Designing a minibinder against the C-terminal domain of NatK

The target is the C-terminal domain of a NatK-type sensor histidine kinase protein from Bacillota. The site is a mostly helical surface that mixes charged side chains with hydrophobic ones.

Target sequence: MIDQKIDSIVREMNHLGVIISFNGSFTQKIIEEIGEAIKNYIEQDKTEDMDEKKSYDIFSIYIEQSQNIKNYFYKKVTYNKESEFVKLAFESIIVIGKENNHYYVCSGNIIDNVDIKELKEKIEYVNSQDKVQLRKCYKEKLKNSRNNDLGAGLGLIDMARKSSGLLKYSFIERDENHSFFILRVSI

Starting binder, 64 residues: LTKEQKKMALSHVKFFGDFPYAQLYGLVSDGDTTIEDIEAFFDYAKEELKPVKKEIIEEIRASS

Every structure and binding effect described here is a computational prediction, not a measurement. Each round edits the current lead, initially the starting binder, and is compared with it.

Round 1. Q: Is F15E/A40Y bad news for binding? A: Yes, predicted binding worsens, and the lead stays. Binder Phe15, in helix 1, rests against target Ile31, Glu32 and Ile63, while binder Ala40, in helix 2, meets target Leu142 and Lys143. The variant cannot be placed reliably, so its contacts are unknown. Glutamate plausibly suits the greasy, partly acidic patch poorly, but the bulky tyrosine could also be responsible.

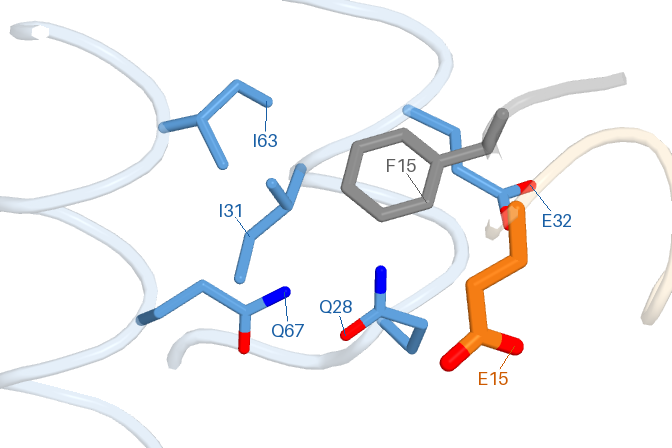
F15E near target Ile31, Glu32 and Ile63, with the old side chain gray, the new one orange and target residues blue. Only one of the repeated predictions is pictured each time, with dashes for its possible hydrogen bonds; the description keeps to bonds found in a majority of the models.

Round 2. Q: Would P20A outcompete the current lead for the target? A: Yes, it is predicted to win by a wide margin, and it becomes the lead. Neither proline nor alanine at binder position 20 holds a steady contact, and binder Phe19 even loses touch with target Glu64, so contacts do not explain the gain. Proline cannot donate a backbone hydrogen bond, and replacing it probably steadies helix 1.

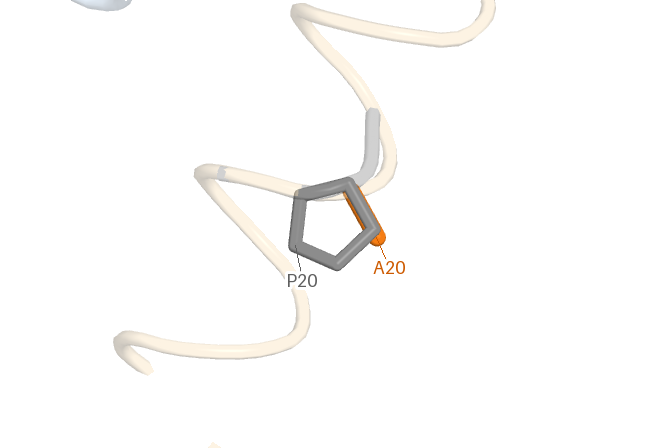
P20A, with no target residue near enough to draw.

Round 3. Q: Does D30G/F41Y lose or gain affinity? A: Neither, by prediction, so the lead stays. Binder Asp30, in the loop, forms salt bridges with target Lys53 and Arg161 and a backbone hydrogen bond to target Arg135. Glycine merely grazes Arg135. At binder position 41, either ring only brushes target Leu142. The salt bridges seem dispensable here, unless the tyrosine offsets their loss.

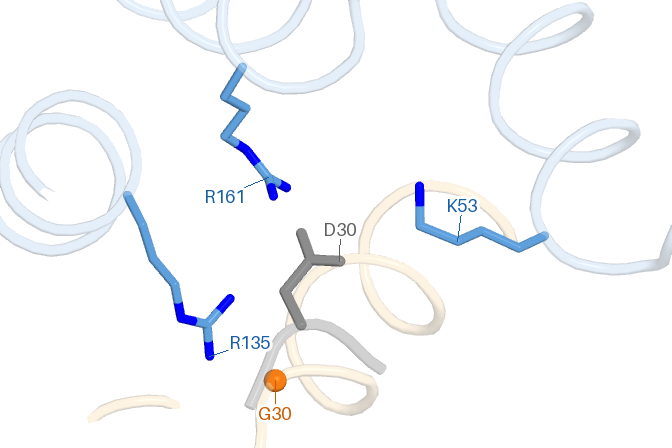
D30G near target Lys53, Arg135 and Arg161.

Round 4. Q: Is the F15M/L27A version a better binder than the current lead? A: No, it is predicted to be poorer and is set aside. Binder Phe15 lies against target Ile31, Glu32, Phe59 and Ile63, and methionine gives up Ile31. Shortening binder Leu27, in helix 1, keeps its backbone hydrogen bond to target Arg135 but ends its packing with target Tyr138. Both edits reduce hydrophobic contact, so either could account for the decline.

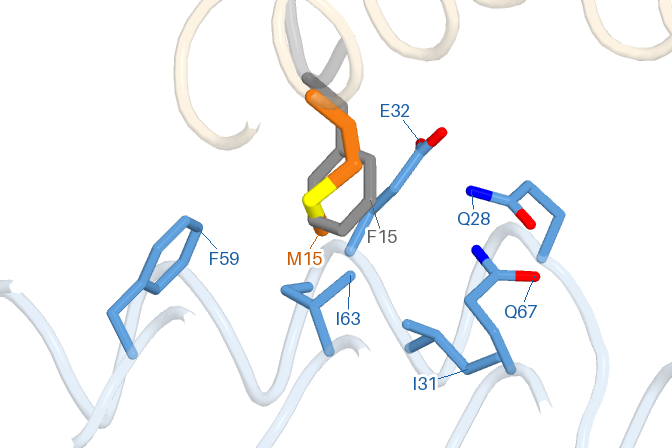
F15M near target Ile31, Glu32, Phe59 and Ile63.

Round 5. Q: Is the S11T variant a stronger binder? A: No, it is expected to bind about as well, and the lead is unchanged. Serine and threonine at binder position 11, in helix 1, both just skim target Glu32. The added methyl group apparently finds little to do there.

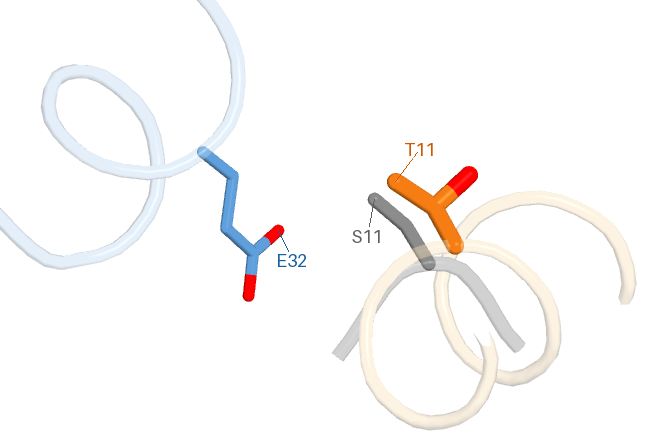
S11T beside target Glu32.

Round 6. Q: Does F15V/Y25D improve complementarity at the interface? A: No, predicted binding worsens greatly, and the pair is dropped. Valine at binder position 15 reaches only target Glu32, leaving the hydrophobic patch. Binder Tyr25, in helix 1, hydrogen-bonds to target Glu52 and lies along Lys53 and Tyr56, whereas aspartate hardly reaches Lys53. Binder Asp30 and Asp37 also lose salt bridges. Removing both broad rings probably costs much buried surface, though their shares cannot be separated.

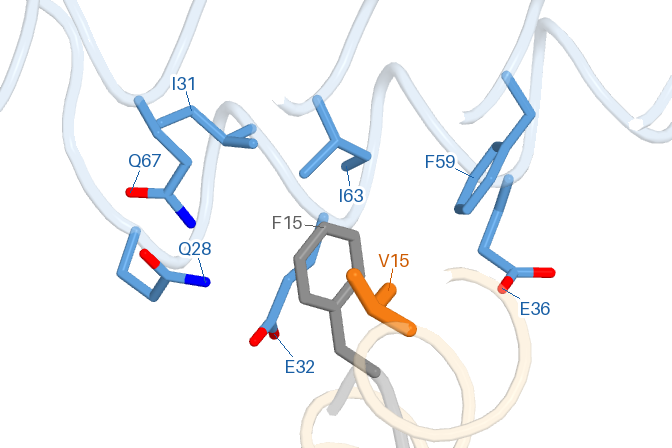
F15V near target Ile31, Glu32, Phe59 and Ile63.

Round 7. Q: Is H12F/F41H bad news for binding? A: Yes, the predicted loss is large, and the lead stays. Binder His12, in helix 1, sits against target Gln28 and hydrogen-bonds to Glu32. Phenylalanine has no side-chain donor and scarcely meets Glu32. Histidine at binder position 41 loses the faint contact with target Leu142. The missing hydrogen bond may matter, as may a more polar side chain in helix 2.

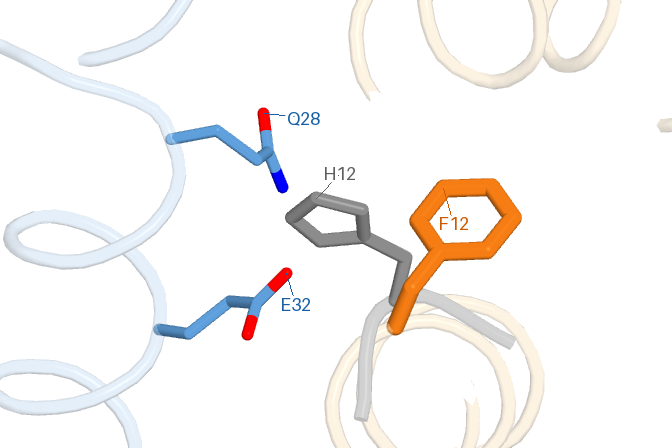
H12F near target Gln28 and Glu32.

Round 8. Q: Would F19H/V28L outcompete the current lead? A: Yes, the prediction favors it, and both edits carry forward. Binder Phe19 touches target Ser60 and Ile63, while histidine retains only Ile63. Binder position 28, also in helix 1, has no lasting contact before or after. The contacts offer no clear explanation. Leucine generally suits helices better than valine, and histidine may suit the partly polar surroundings, but neither edit is tested alone.

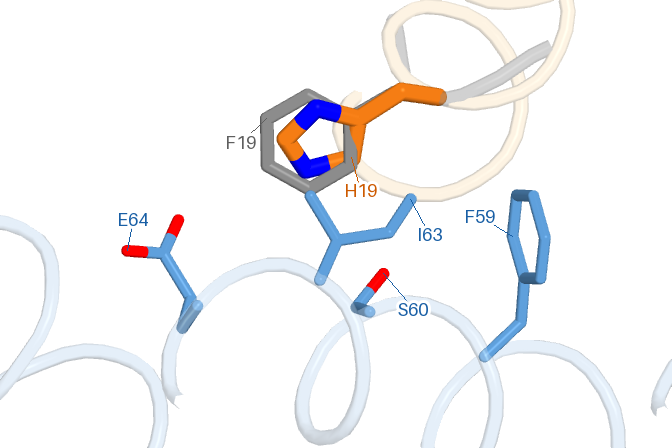
F19H near target Phe59, Ser60, Ile63 and Glu64.

Round 9. Q: Does H12R/G26A lose or gain affinity? A: It gains predicted affinity and becomes the lead. Arginine at binder position 12 stays against target Gln28 and turns the hydrogen bond with Glu32 into a salt bridge. Binder Gly26 grazes target Arg161, and alanine lightly meets Asp57 and Lys162 as well. Binder Asp30 also gains a salt bridge with target Lys139. Charge pairing and a firmer helix 1 could both contribute.

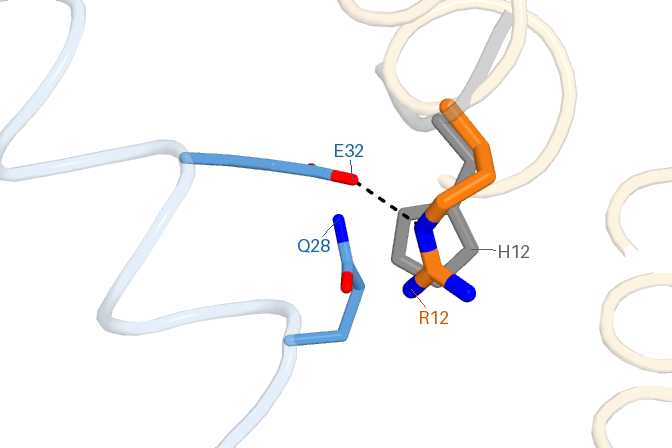
H12R near target Gln28 and Glu32.

Round 10. Q: Is the A26M version a better binder than the current lead? A: No, it is predicted to be far poorer, so Ala26 stays. In place of alanine's light touches, methionine presses against target Tyr138, Asp158, Arg161 and Lys162. Meanwhile binder His19 parts from target Ser60, and binder Ser29 from target Lys53. The long side chain probably crowds a largely charged spot and shifts helix 1, so extra contact need not mean a better fit.

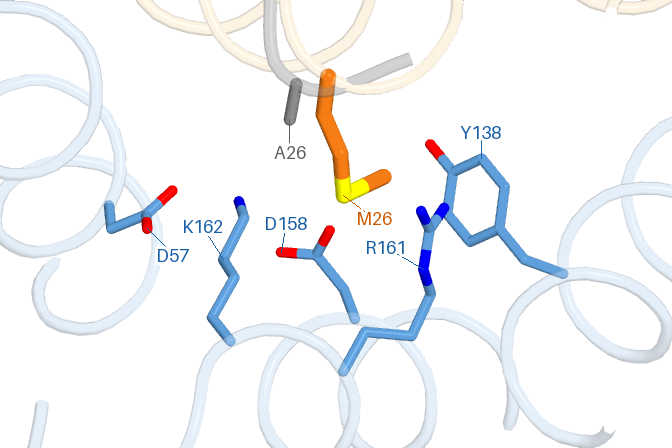
A26M among target Asp57, Tyr138, Asp158, Arg161 and Lys162.

Round 11. Q: Is the R12F/F15L variant a stronger binder? A: No, it is computed to be weaker and is not kept. Phenylalanine at binder position 12 leans on target Gln28 and Lys29 but forfeits the salt bridge to Glu32. Leucine at binder position 15 keeps target Ile31, Glu32 and Ile63 but misses Phe59. Either loss could matter, and each echoes earlier rounds at that position.

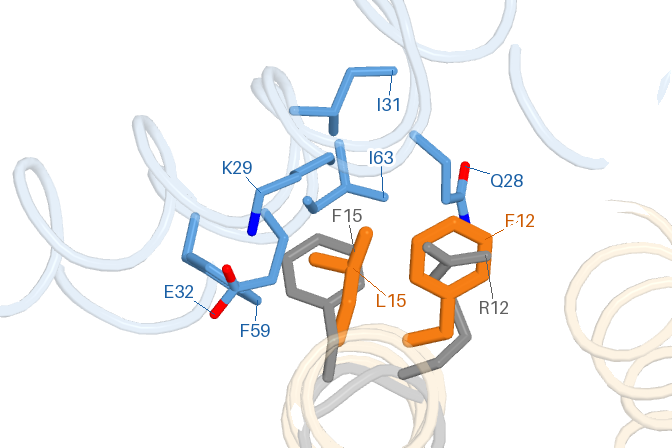
R12F/F15L near target Gln28, Lys29, Ile31, Glu32, Phe59 and Ile63.

Round 12. Q: Does K14Y/A22Q improve complementarity at the interface? A: No, modelled binding worsens sharply, and the lead holds. Binder Lys14, in helix 1, forms a salt bridge with target Glu36, despite the like charge of target Lys39 nearby. Tyrosine makes no stable contact. Binder Ala22 rests on target Tyr56, and glutamine extends to Phe59 too, while binder Asp18 loses Phe59 and binder His19 loses target Ser60. Lost charge pairing, crowding or both may be responsible.

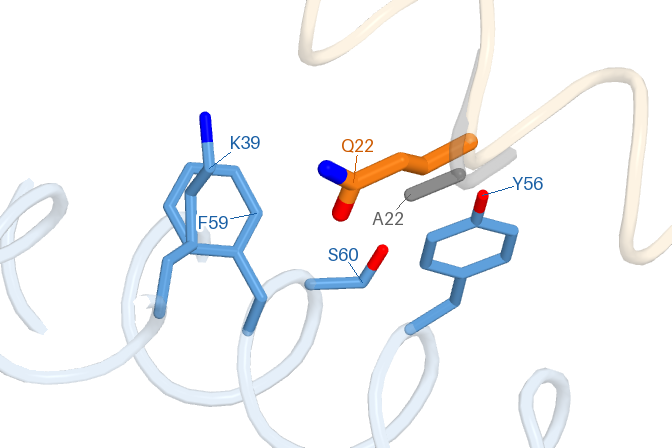
A22Q near target Tyr56, Phe59 and Ser60.

Round 13. Q: Is S11T/P51D bad news for binding? A: No, it is good news for predicted binding, and both edits join the lead. Binder Ser11 hydrogen-bonds to target Glu32 in this background, whereas threonine only skims it. Binder Pro51, in helix 2, has no steady partner, but aspartate forms a salt bridge with target Arg146. Since S11T alone made little difference in an earlier lead, P51D is the likelier cause, through charge pairing or removal of a helical proline.

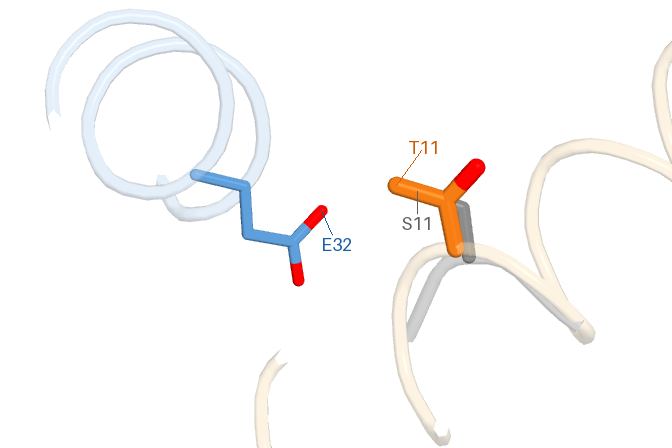
S11T next to target Glu32.

Round 14. Q: Would D30T/E47I outcompete the current lead? A: No, it is predicted to lose, and the lead stays. Threonine at binder position 30 still rests on target Arg135 but drops the salt bridge to Arg161. Binder Glu47, in helix 2, brushes target Arg146, while isoleucine brushes Ser145, and binder Phe41 loses contact with target Leu142. Removing acids near basic residues may hurt, but round 3 tolerated losing Asp30, so its salt bridge alone is a doubtful explanation.

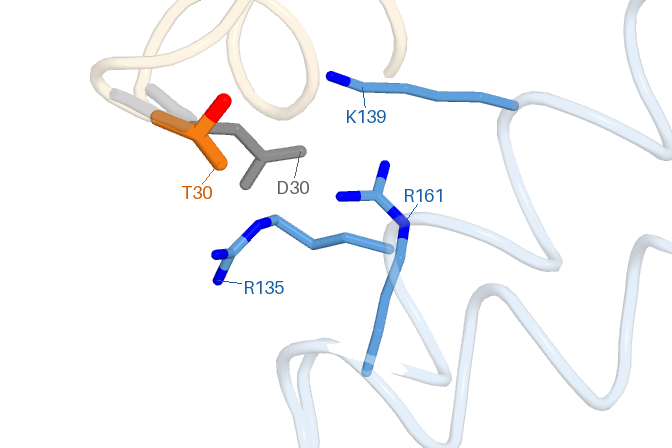
D30T near target Arg135, Lys139 and Arg161.

Round 15. Q: Does A40I lose or gain affinity? A: Neither gain nor loss is predicted, so Ala40 stays. Binder Ala40 touches target Lys143, and isoleucine reaches Leu142 as well. There seems to be room for a moderately larger side chain, but no evident reward.

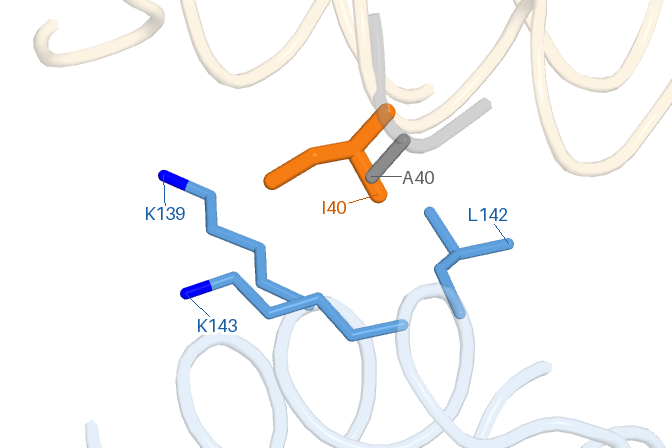
A40I near target Lys139, Leu142 and Lys143.

The best design is the lead from round 13, carrying S11T/H12R/F19H/P20A/G26A/V28L/P51D. It is predicted to bind far better than the start, with a confidently modelled interface.

Final binder: LTKEQKKMALTRVKFFGDHAYAQLYALLSDGDTTIEDIEAFFDYAKEELKDVKKEIIEEIRASS

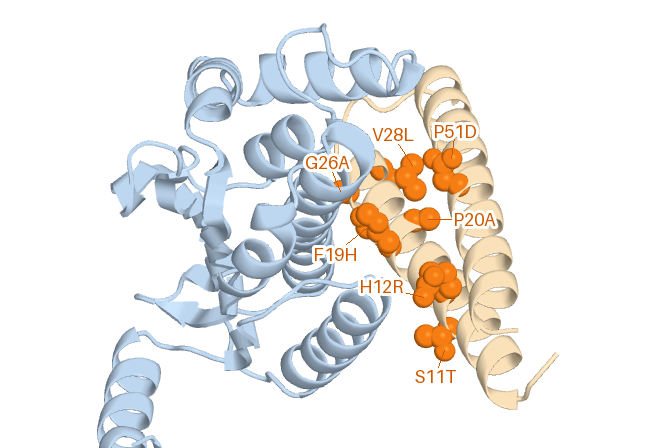
The final complex, with the target pale blue, the binder pale orange and side chains that differ from the start as orange spheres.

What does this target want from a binder? Along helix 1, the predictions favor Phe15 against target Ile31, Phe59 and Ile63, Tyr25 against target Glu52, Lys53 and Tyr56, and hydrophobic Leu27 against target Tyr138. They favor positive side chains at binder positions 12 and 14, facing target Glu32 and Glu36, and small ones at positions 22 and 26. Most of this evidence comes from paired edits, so individual contributions remain uncertain.

In the loop and helix 2, the favored design meets basic residues with acids: binder Asp32 and Asp37 pair with target Lys139, binder Glu36 with target Lys143, and binder Asp51 with target Arg146. Binder Phe41 and Tyr44 cover target Leu142, while positions 11 and 40 tolerate modest changes.

The clearest predicted warnings, each from a single edit, are against proline at binder position 20 and a long side chain such as methionine at 26. The predictions also discourage shrinking Phe15 or Tyr25, or leaving target Glu32 and Glu36 without polar partners.